# Designing a minibinder against a ribonuclease P protein

A phenylalanine lies among arginines on one helix of the target, a hydrophobic ring in positively charged surroundings. That target is the protein component of ribonuclease P from an unclassified Desulfotomaculum, and the binder is a helical miniprotein of 64 residues.

Target sequence: MSSCFRIIKKNREFRWVFRVGRSVSNSSLVLYIRRNKDSSEKRFGFSVGKKVGKAVVRNRVKRLLKEICRVNKEVFPCGNDYVIIARKSAALENYHTLLDKLFLLLKKNQGGRAAGKASLGKTSLGKT

Starting binder: DEEEEKEKMKDEIFKIFMKAAEDIIDAFDELSKKYSSELVSNALDALLNALKRAFGSAMSIVEQ

In silico complex, binder last:
Amino acid sequence: MSSCFRIIKKNREFRWVFRVGRSVSNSSLVLYIRRNKDSSEKRFGFSVGKKVGKAVVRNRVKRLLKEICRVNKEVFPCGNDYVIIARKSAALENYHTLLDKLFLLLKKNQGGRAAGKASLGKTSLGKT
Amino acid sequence: DEEEEKEKMKDEIFKIFMKAAEDIIDAFDELSKKYSSELVSNALDALLNALKRAFGSAMSIVEQ
């Protein structure tokens, strides 16, 4: 029984993230992040467009991204929905490369906004 | 009924926006080959966030 990890499958759930979320990107991935009203939940949506490759390639990329998020779910702050869109170059990348690229996007999203306030010895992950 | 029709319309508009986002991302992949990957990605971020705002407005109109 999974407790904290959930996959977004319905278009209406994707619509929610796109409606209010913020995007960050790099050469391989686009990440949309939206705060979830259910602050203890985190949900993951995955989109691999037809331009990434044939069905076999798209399914492989989607499976890699799902596994990366599942294994590393603790790195993703709770109370958010995440939609991950694979870019064309993701078709050629392995698990480790995609993992690194996704983590850099999480850092880009947090670091770009957190630079202005001094924190007296506390981690920035707990800041609202 | 009316709620079912609105849900269908929201899905169709969403598909249009997702296709637009994918096309934009693909075009920016080509730019990344010519220009700084970080600058291109930042410009892509700005454009995708603008597209997301437009999508939100479209959804609000349908829900009226």

Every structure and change in binding described here is computed, and none is measured. Each candidate adds mutations to the current lead, the best design so far, and is compared with it. Mutations always refer to the binder. The starting design has no reliable placement on the target, so its contacts are unknown.

Candidate 1. D11S removes a negative charge from the binder's first helix, and L44Y puts an aromatic ring on its second. Neither original residue has a known partner. The pair is predicted to bind more loosely than the current lead and is dropped. The mutant cannot be placed reliably either, so no contact explains the loss.

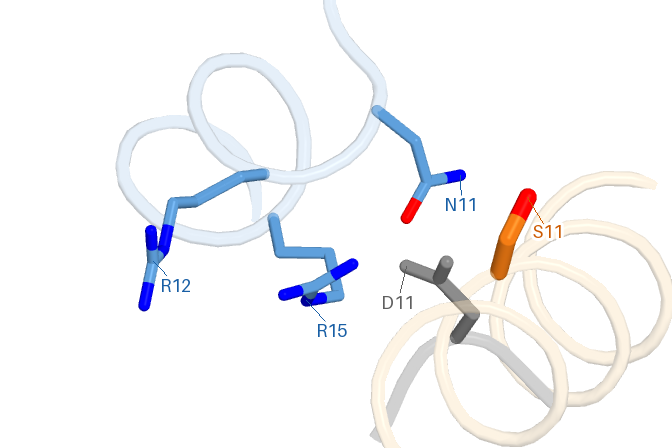
D11S near target N11, R12 and R15, with the old side chain in gray, the new one in orange and target residues in blue. Here and below, any dashes link polar atoms that lie close in one sampled model; a bond that most other predictions lack is treated as absent in the text.

Candidate 2. M18Q in the first helix and L48E in the second make hydrophobic positions polar, while D45G removes an acidic side chain from the second. Against the current lead, the computed outcome is a wash, and the mutations are not kept. The binding mode remains uncertain, so the tie says little about what these positions would do in a defined interface.

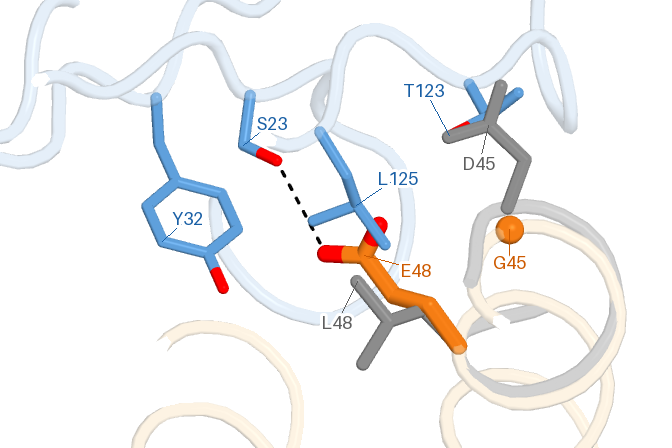
D45G and L48E, with the old binder laid onto the new pose, near target S23, Y32, T123 and L125.

Candidate 3. D23E lengthens an acid and D29K reverses a charge, both in the first helix, and F55W enlarges a ring in the second. Here the mutations lower predicted binding, and the lead stays. Without a trustworthy complex, the cause cannot be traced.

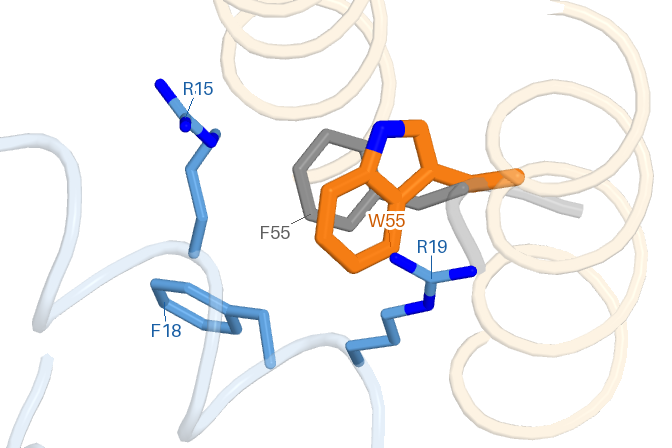
F55W with target R15, F18 and R19.

Candidate 4. E7W and D45Y exchange an acid on each helix for a large aromatic residue. With both included, the binder is expected to underperform the current lead, so they are set aside. Large rings offer surface to bury, but these produce no settled placement.

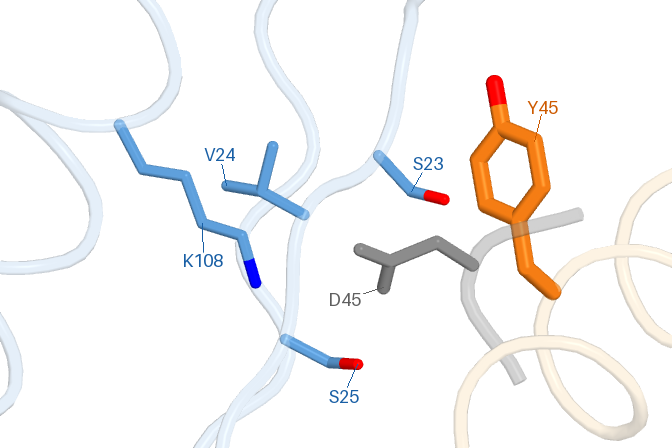
D45Y with target S23, V24, S25 and K108.

Candidate 5. F14M swaps a first-helix ring for a flexible hydrophobic chain, and D45V puts a branched one on the second helix. The prediction flags this pair as probably looser than the current lead, which stands. Valine is a relatively poor helix former, though no dependable contacts show whether that matters here.

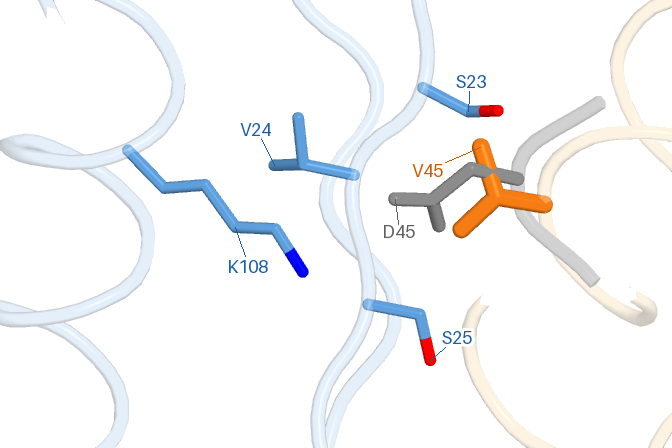
D45V with target S23, V24, S25 and K108.

Candidate 6. M18T and L44A shorten a hydrophobic side chain on each helix. The modelled result, relative to the current lead, is a loss, and both are discarded. Less hydrophobic surface is one possible cause, but the interface is still undefined.

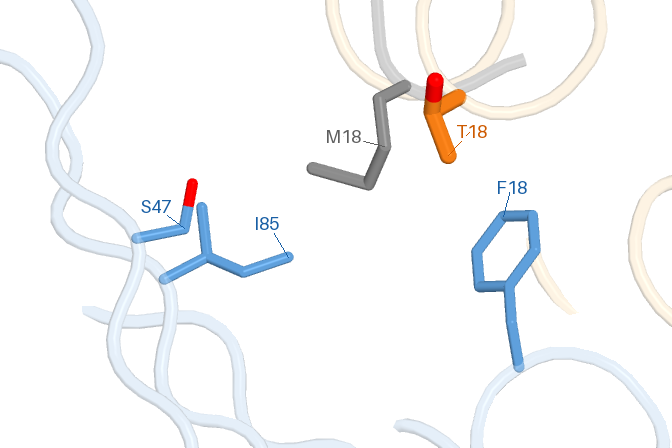
M18T with target F18, S47 and I85.

Candidate 7. F28W enlarges a ring on the first helix, while F55L replaces one on the second with an aliphatic side chain. Together they reduce computed binding, so the starting design remains the lead. Again there is no reliable geometry from which to read a reason.

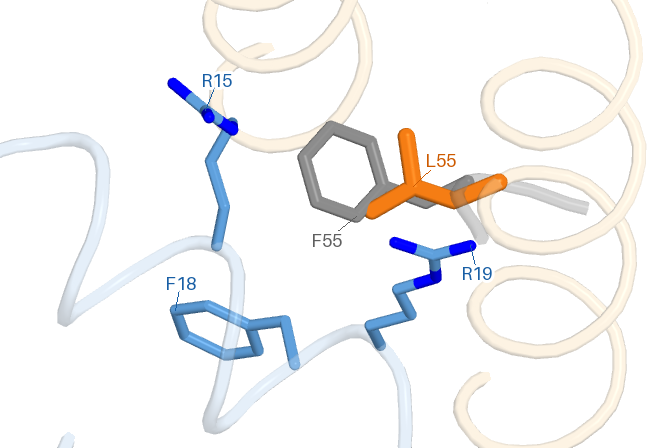
F55L with target R15, F18 and R19.

Candidate 8. K52R exchanges a second-helix lysine, with no known partner, for another positive residue. With this mutation, the binder is predicted to outbind the current lead by a wide margin, and it becomes the new lead. The complex now has a well-defined arrangement. Binder R52 lies against target F18, R19, V20 and Y32 and hydrogen bonds to the backbone of target R19 and G21. Since the charge is unchanged, the likely advantage is arginine's flat guanidinium group, which can rest against neighbours while donating hydrogen bonds in several directions. That suits the end of a target helix, where backbone carbonyls are often free.

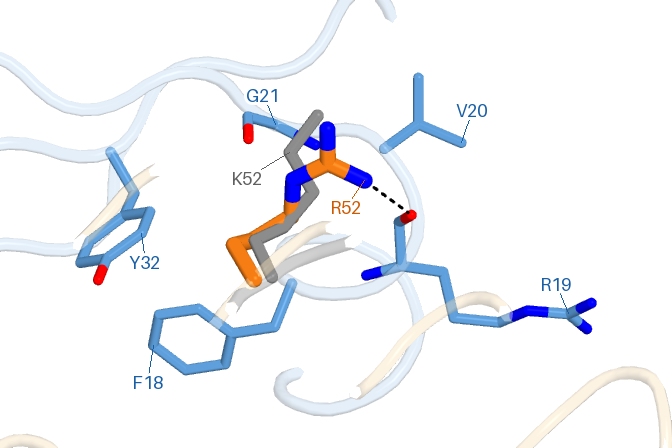
K52R with target F18, R19, V20, G21 and Y32.

Candidate 9. R52K restores lysine where arginine bonds to the target backbone, and F55L removes a ring that rests on target R15, F18 and R19. The pair is flagged as likely to bind far more loosely than the current lead and is rejected. The defined placement disappears. Losing the arginine could suffice, given candidate 8, so the cost of F55L cannot be separated out.

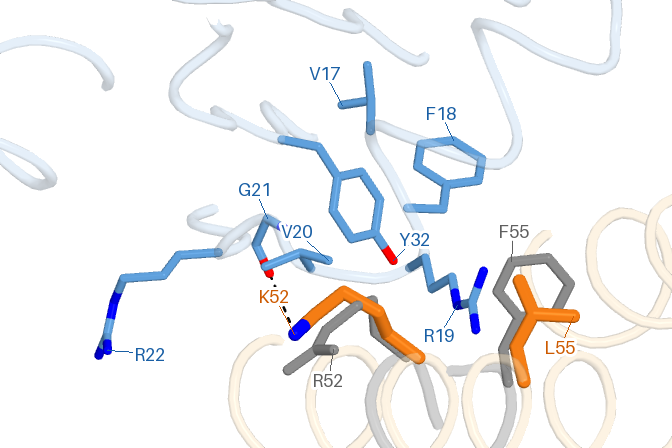
R52K and F55L with target V17 through R22 and Y32.

Candidate 10. F14Y adds a hydroxyl to a binder ring nestled against target N11, F14, R15 and F18. L44R changes a residue that only grazes target S25 and R87. D45L removes an acid that touches target V24, hydrogen bonds to S25 and forms a salt bridge with K108. The predicted outcome is a large loss against the current lead, and none is kept. The binder no longer settles in place. Burying a hydroxyl, bringing a positive charge near target R87 or losing the acid's polar bonds could each contribute.

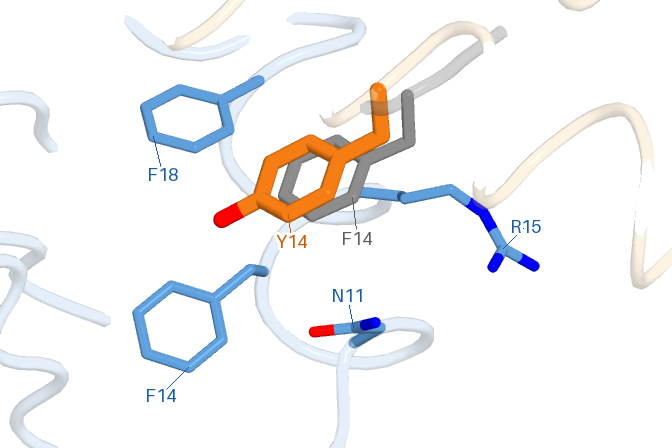
F14Y with target N11, F14, R15 and F18.

Candidate 11. D11E lengthens a first-helix acid that forms a salt bridge with target R15. Here the mutation keeps predicted binding steady, and the lead retains aspartate. The glutamate hydrogen bonds to target N11 instead, suggesting an even trade between polar contacts.

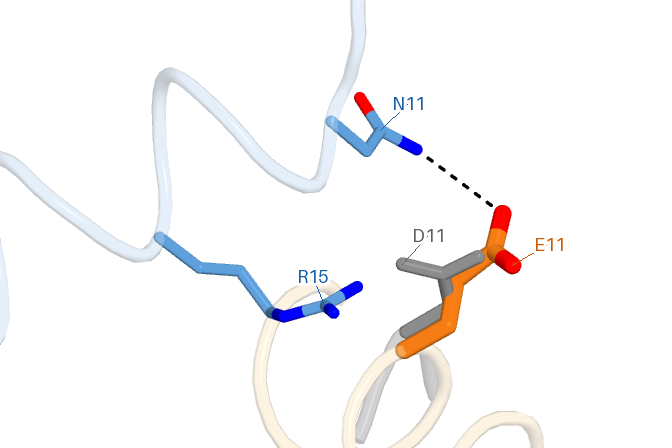
D11E with target N11 and R15.

Candidate 12. K10W replaces a lysine lying against the like-charged target R15, and D26G removes an acid that leans on target K51 and pairs with its charge. Carrying both, the binder is expected to fall short of the current lead, so neither goes forward. The tryptophan still meets target R15, but the glycine scarcely reaches K51. Lost packing, or glycine's tendency to loosen a helix, may outweigh any relief from repulsion, although the tryptophan could also be at fault.

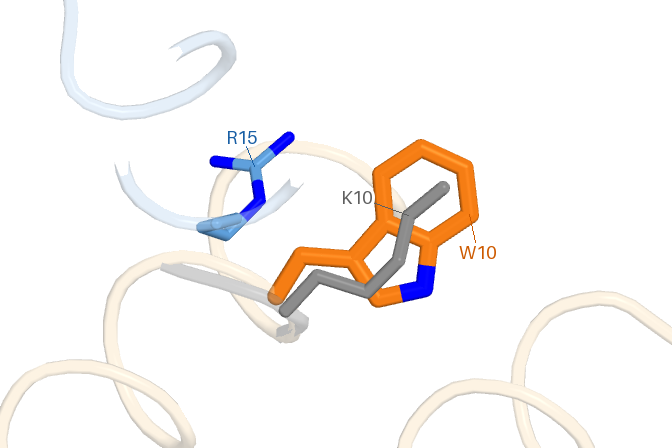
K10W with target R15.

Candidate 13. N49Q extends a second-helix amide that sits against target S23 and hydrogen bonds to its side chain and backbone. In predicted binding it is probably indistinguishable from the current lead, and asparagine stays. Glutamine gives up the close packing but preserves the hydrogen bonding, which suggests that the amide matters more than its exact reach.

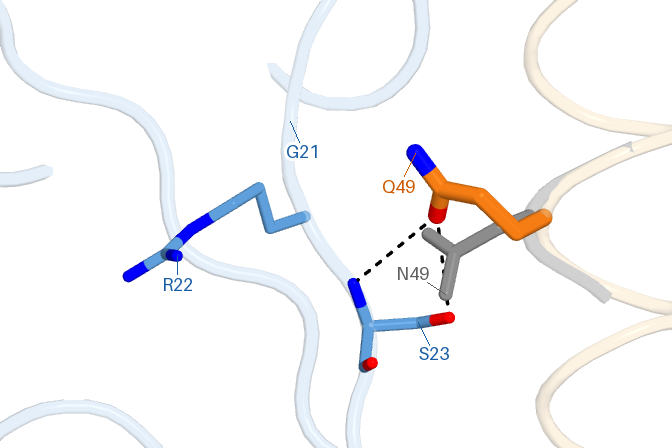
N49Q with target G21, R22 and S23.

Candidate 14. F55D puts a small acid in place of the ring that covers target R15, F18 and R19. Compared with the current lead, the computed outcome is a large loss, and the mutation is rejected. No reliable placement survives. An acid might seem a natural partner for these arginines, but their long side chains and target F18 also present a surface for packing. Aspartate probably covers it poorly and is costly to strip of water.

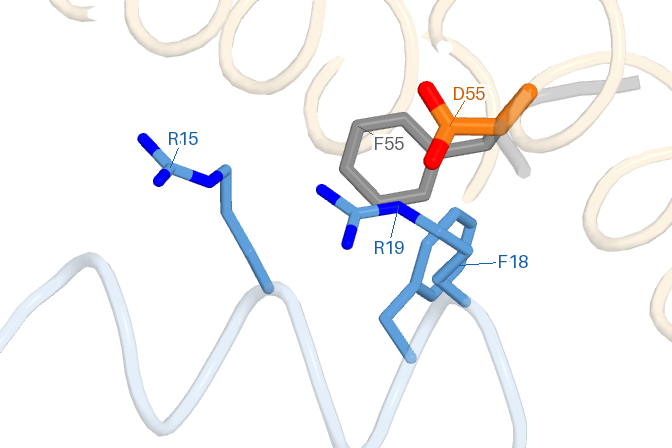
F55D with target R15, F18 and R19.

Candidate 15. E22Y replaces a first-helix acid that only brushes target S47 and G49. One turn along, D26Y replaces the acid that rests on target K51 and forms a salt bridge with it. Here the mutations raise predicted binding, and both enter the lead. Binder Y22 hydrogen bonds to target S47 and fits against G49 and I85, while binder Y26 lies along target K51. The rings plausibly fill space that the acids left open. Neither is tested alone, but the salt bridge appears dispensable in this combination.

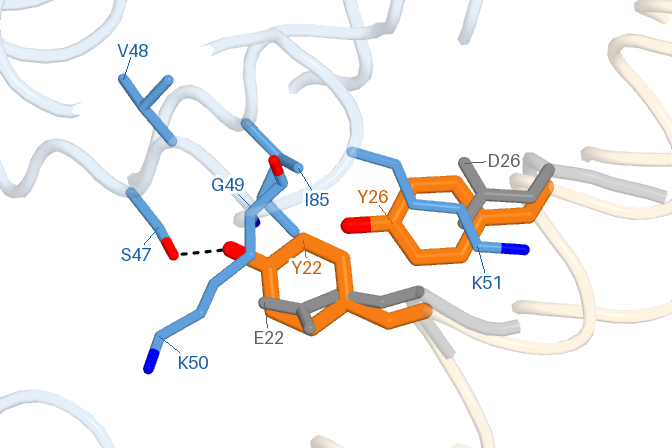
E22Y and D26Y with target S47 through K51 and I85.

Candidate 16. F14L trims the side chain facing target N11, F14, R15 and F18. On the second helix, S41N changes a residue with a backbone hydrogen bond to target S25, and G56S adds a side chain where glycine hardly meets target R19. With all three, the binder is predicted to outbind the current lead, and it takes over. Binder L14 keeps the same neighbours. Binder N41 retains the backbone bond, touches target N26 and hydrogen bonds to R87. Binder S56 sits against target R19 and bonds to its backbone and side chain.

Contacts also shift elsewhere. Target R19 gives up packing with binder R52 and F55 and gains a salt bridge with binder E63, while binder D11 and Y22 now rest against target N11 and V48, respectively. The added polar bonds may explain the gain, but no single mutation can take the credit.

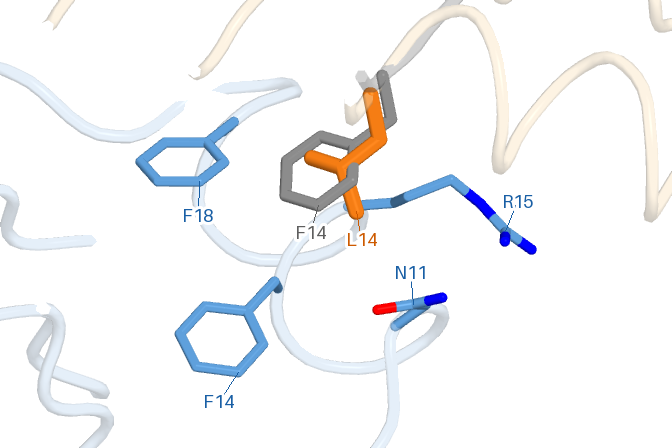
F14L with target N11, F14, R15 and F18.

Candidate 16 is the best design overall and is predicted to bind far better than the start, with a confidently modelled interface. It carries F14L, E22Y, D26Y, S41N, K52R and G56S.

Final binder: DEEEEKEKMKDEILKIFMKAAYDIIYAFDELSKKYSSELVNNALDALLNALRRAFSSAMSIVEQ

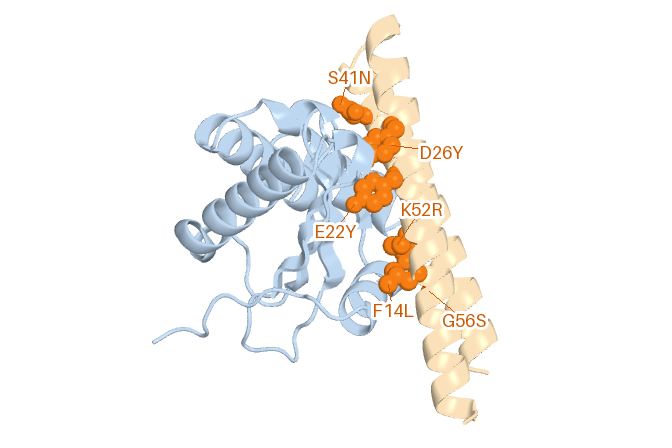
The whole final complex, with the target in pale blue, the binder in pale orange and side chains that differ from the start as orange spheres.

The predictions favor a binder that surrounds target F18 and hydrogen bonds to the backbone just beyond it. Arginine at binder position 52 has the clearest support, and lysine is no substitute. Binder L14, F17, M18 and F55 supply the hydrophobic surroundings. Among these, phenylalanine at 55 is strongly preferred to aspartate, while position 14 accommodates either leucine or phenylalanine.

Along the target strand from S23 to N26, the models favor polar side chains: either amide at binder position 49, asparagine at 41, and aspartate at 45, which also pairs with target K108. They also favor tyrosines at binder positions 22 and 26, facing target S47 through K51, and serine at 56 beside target R19. Apart from position 49, these preferences rest on grouped mutations and are less certain.

The predictions argue against putting an acid into the patch around target F18 merely because arginines are close. More tentatively, they discourage hydrophobic replacements at binder position 45 and glycine at 26. For all its positive charge, this target appears to want close packing and well-placed hydrogen bonds at the centre of the site, with salt bridges around the rim.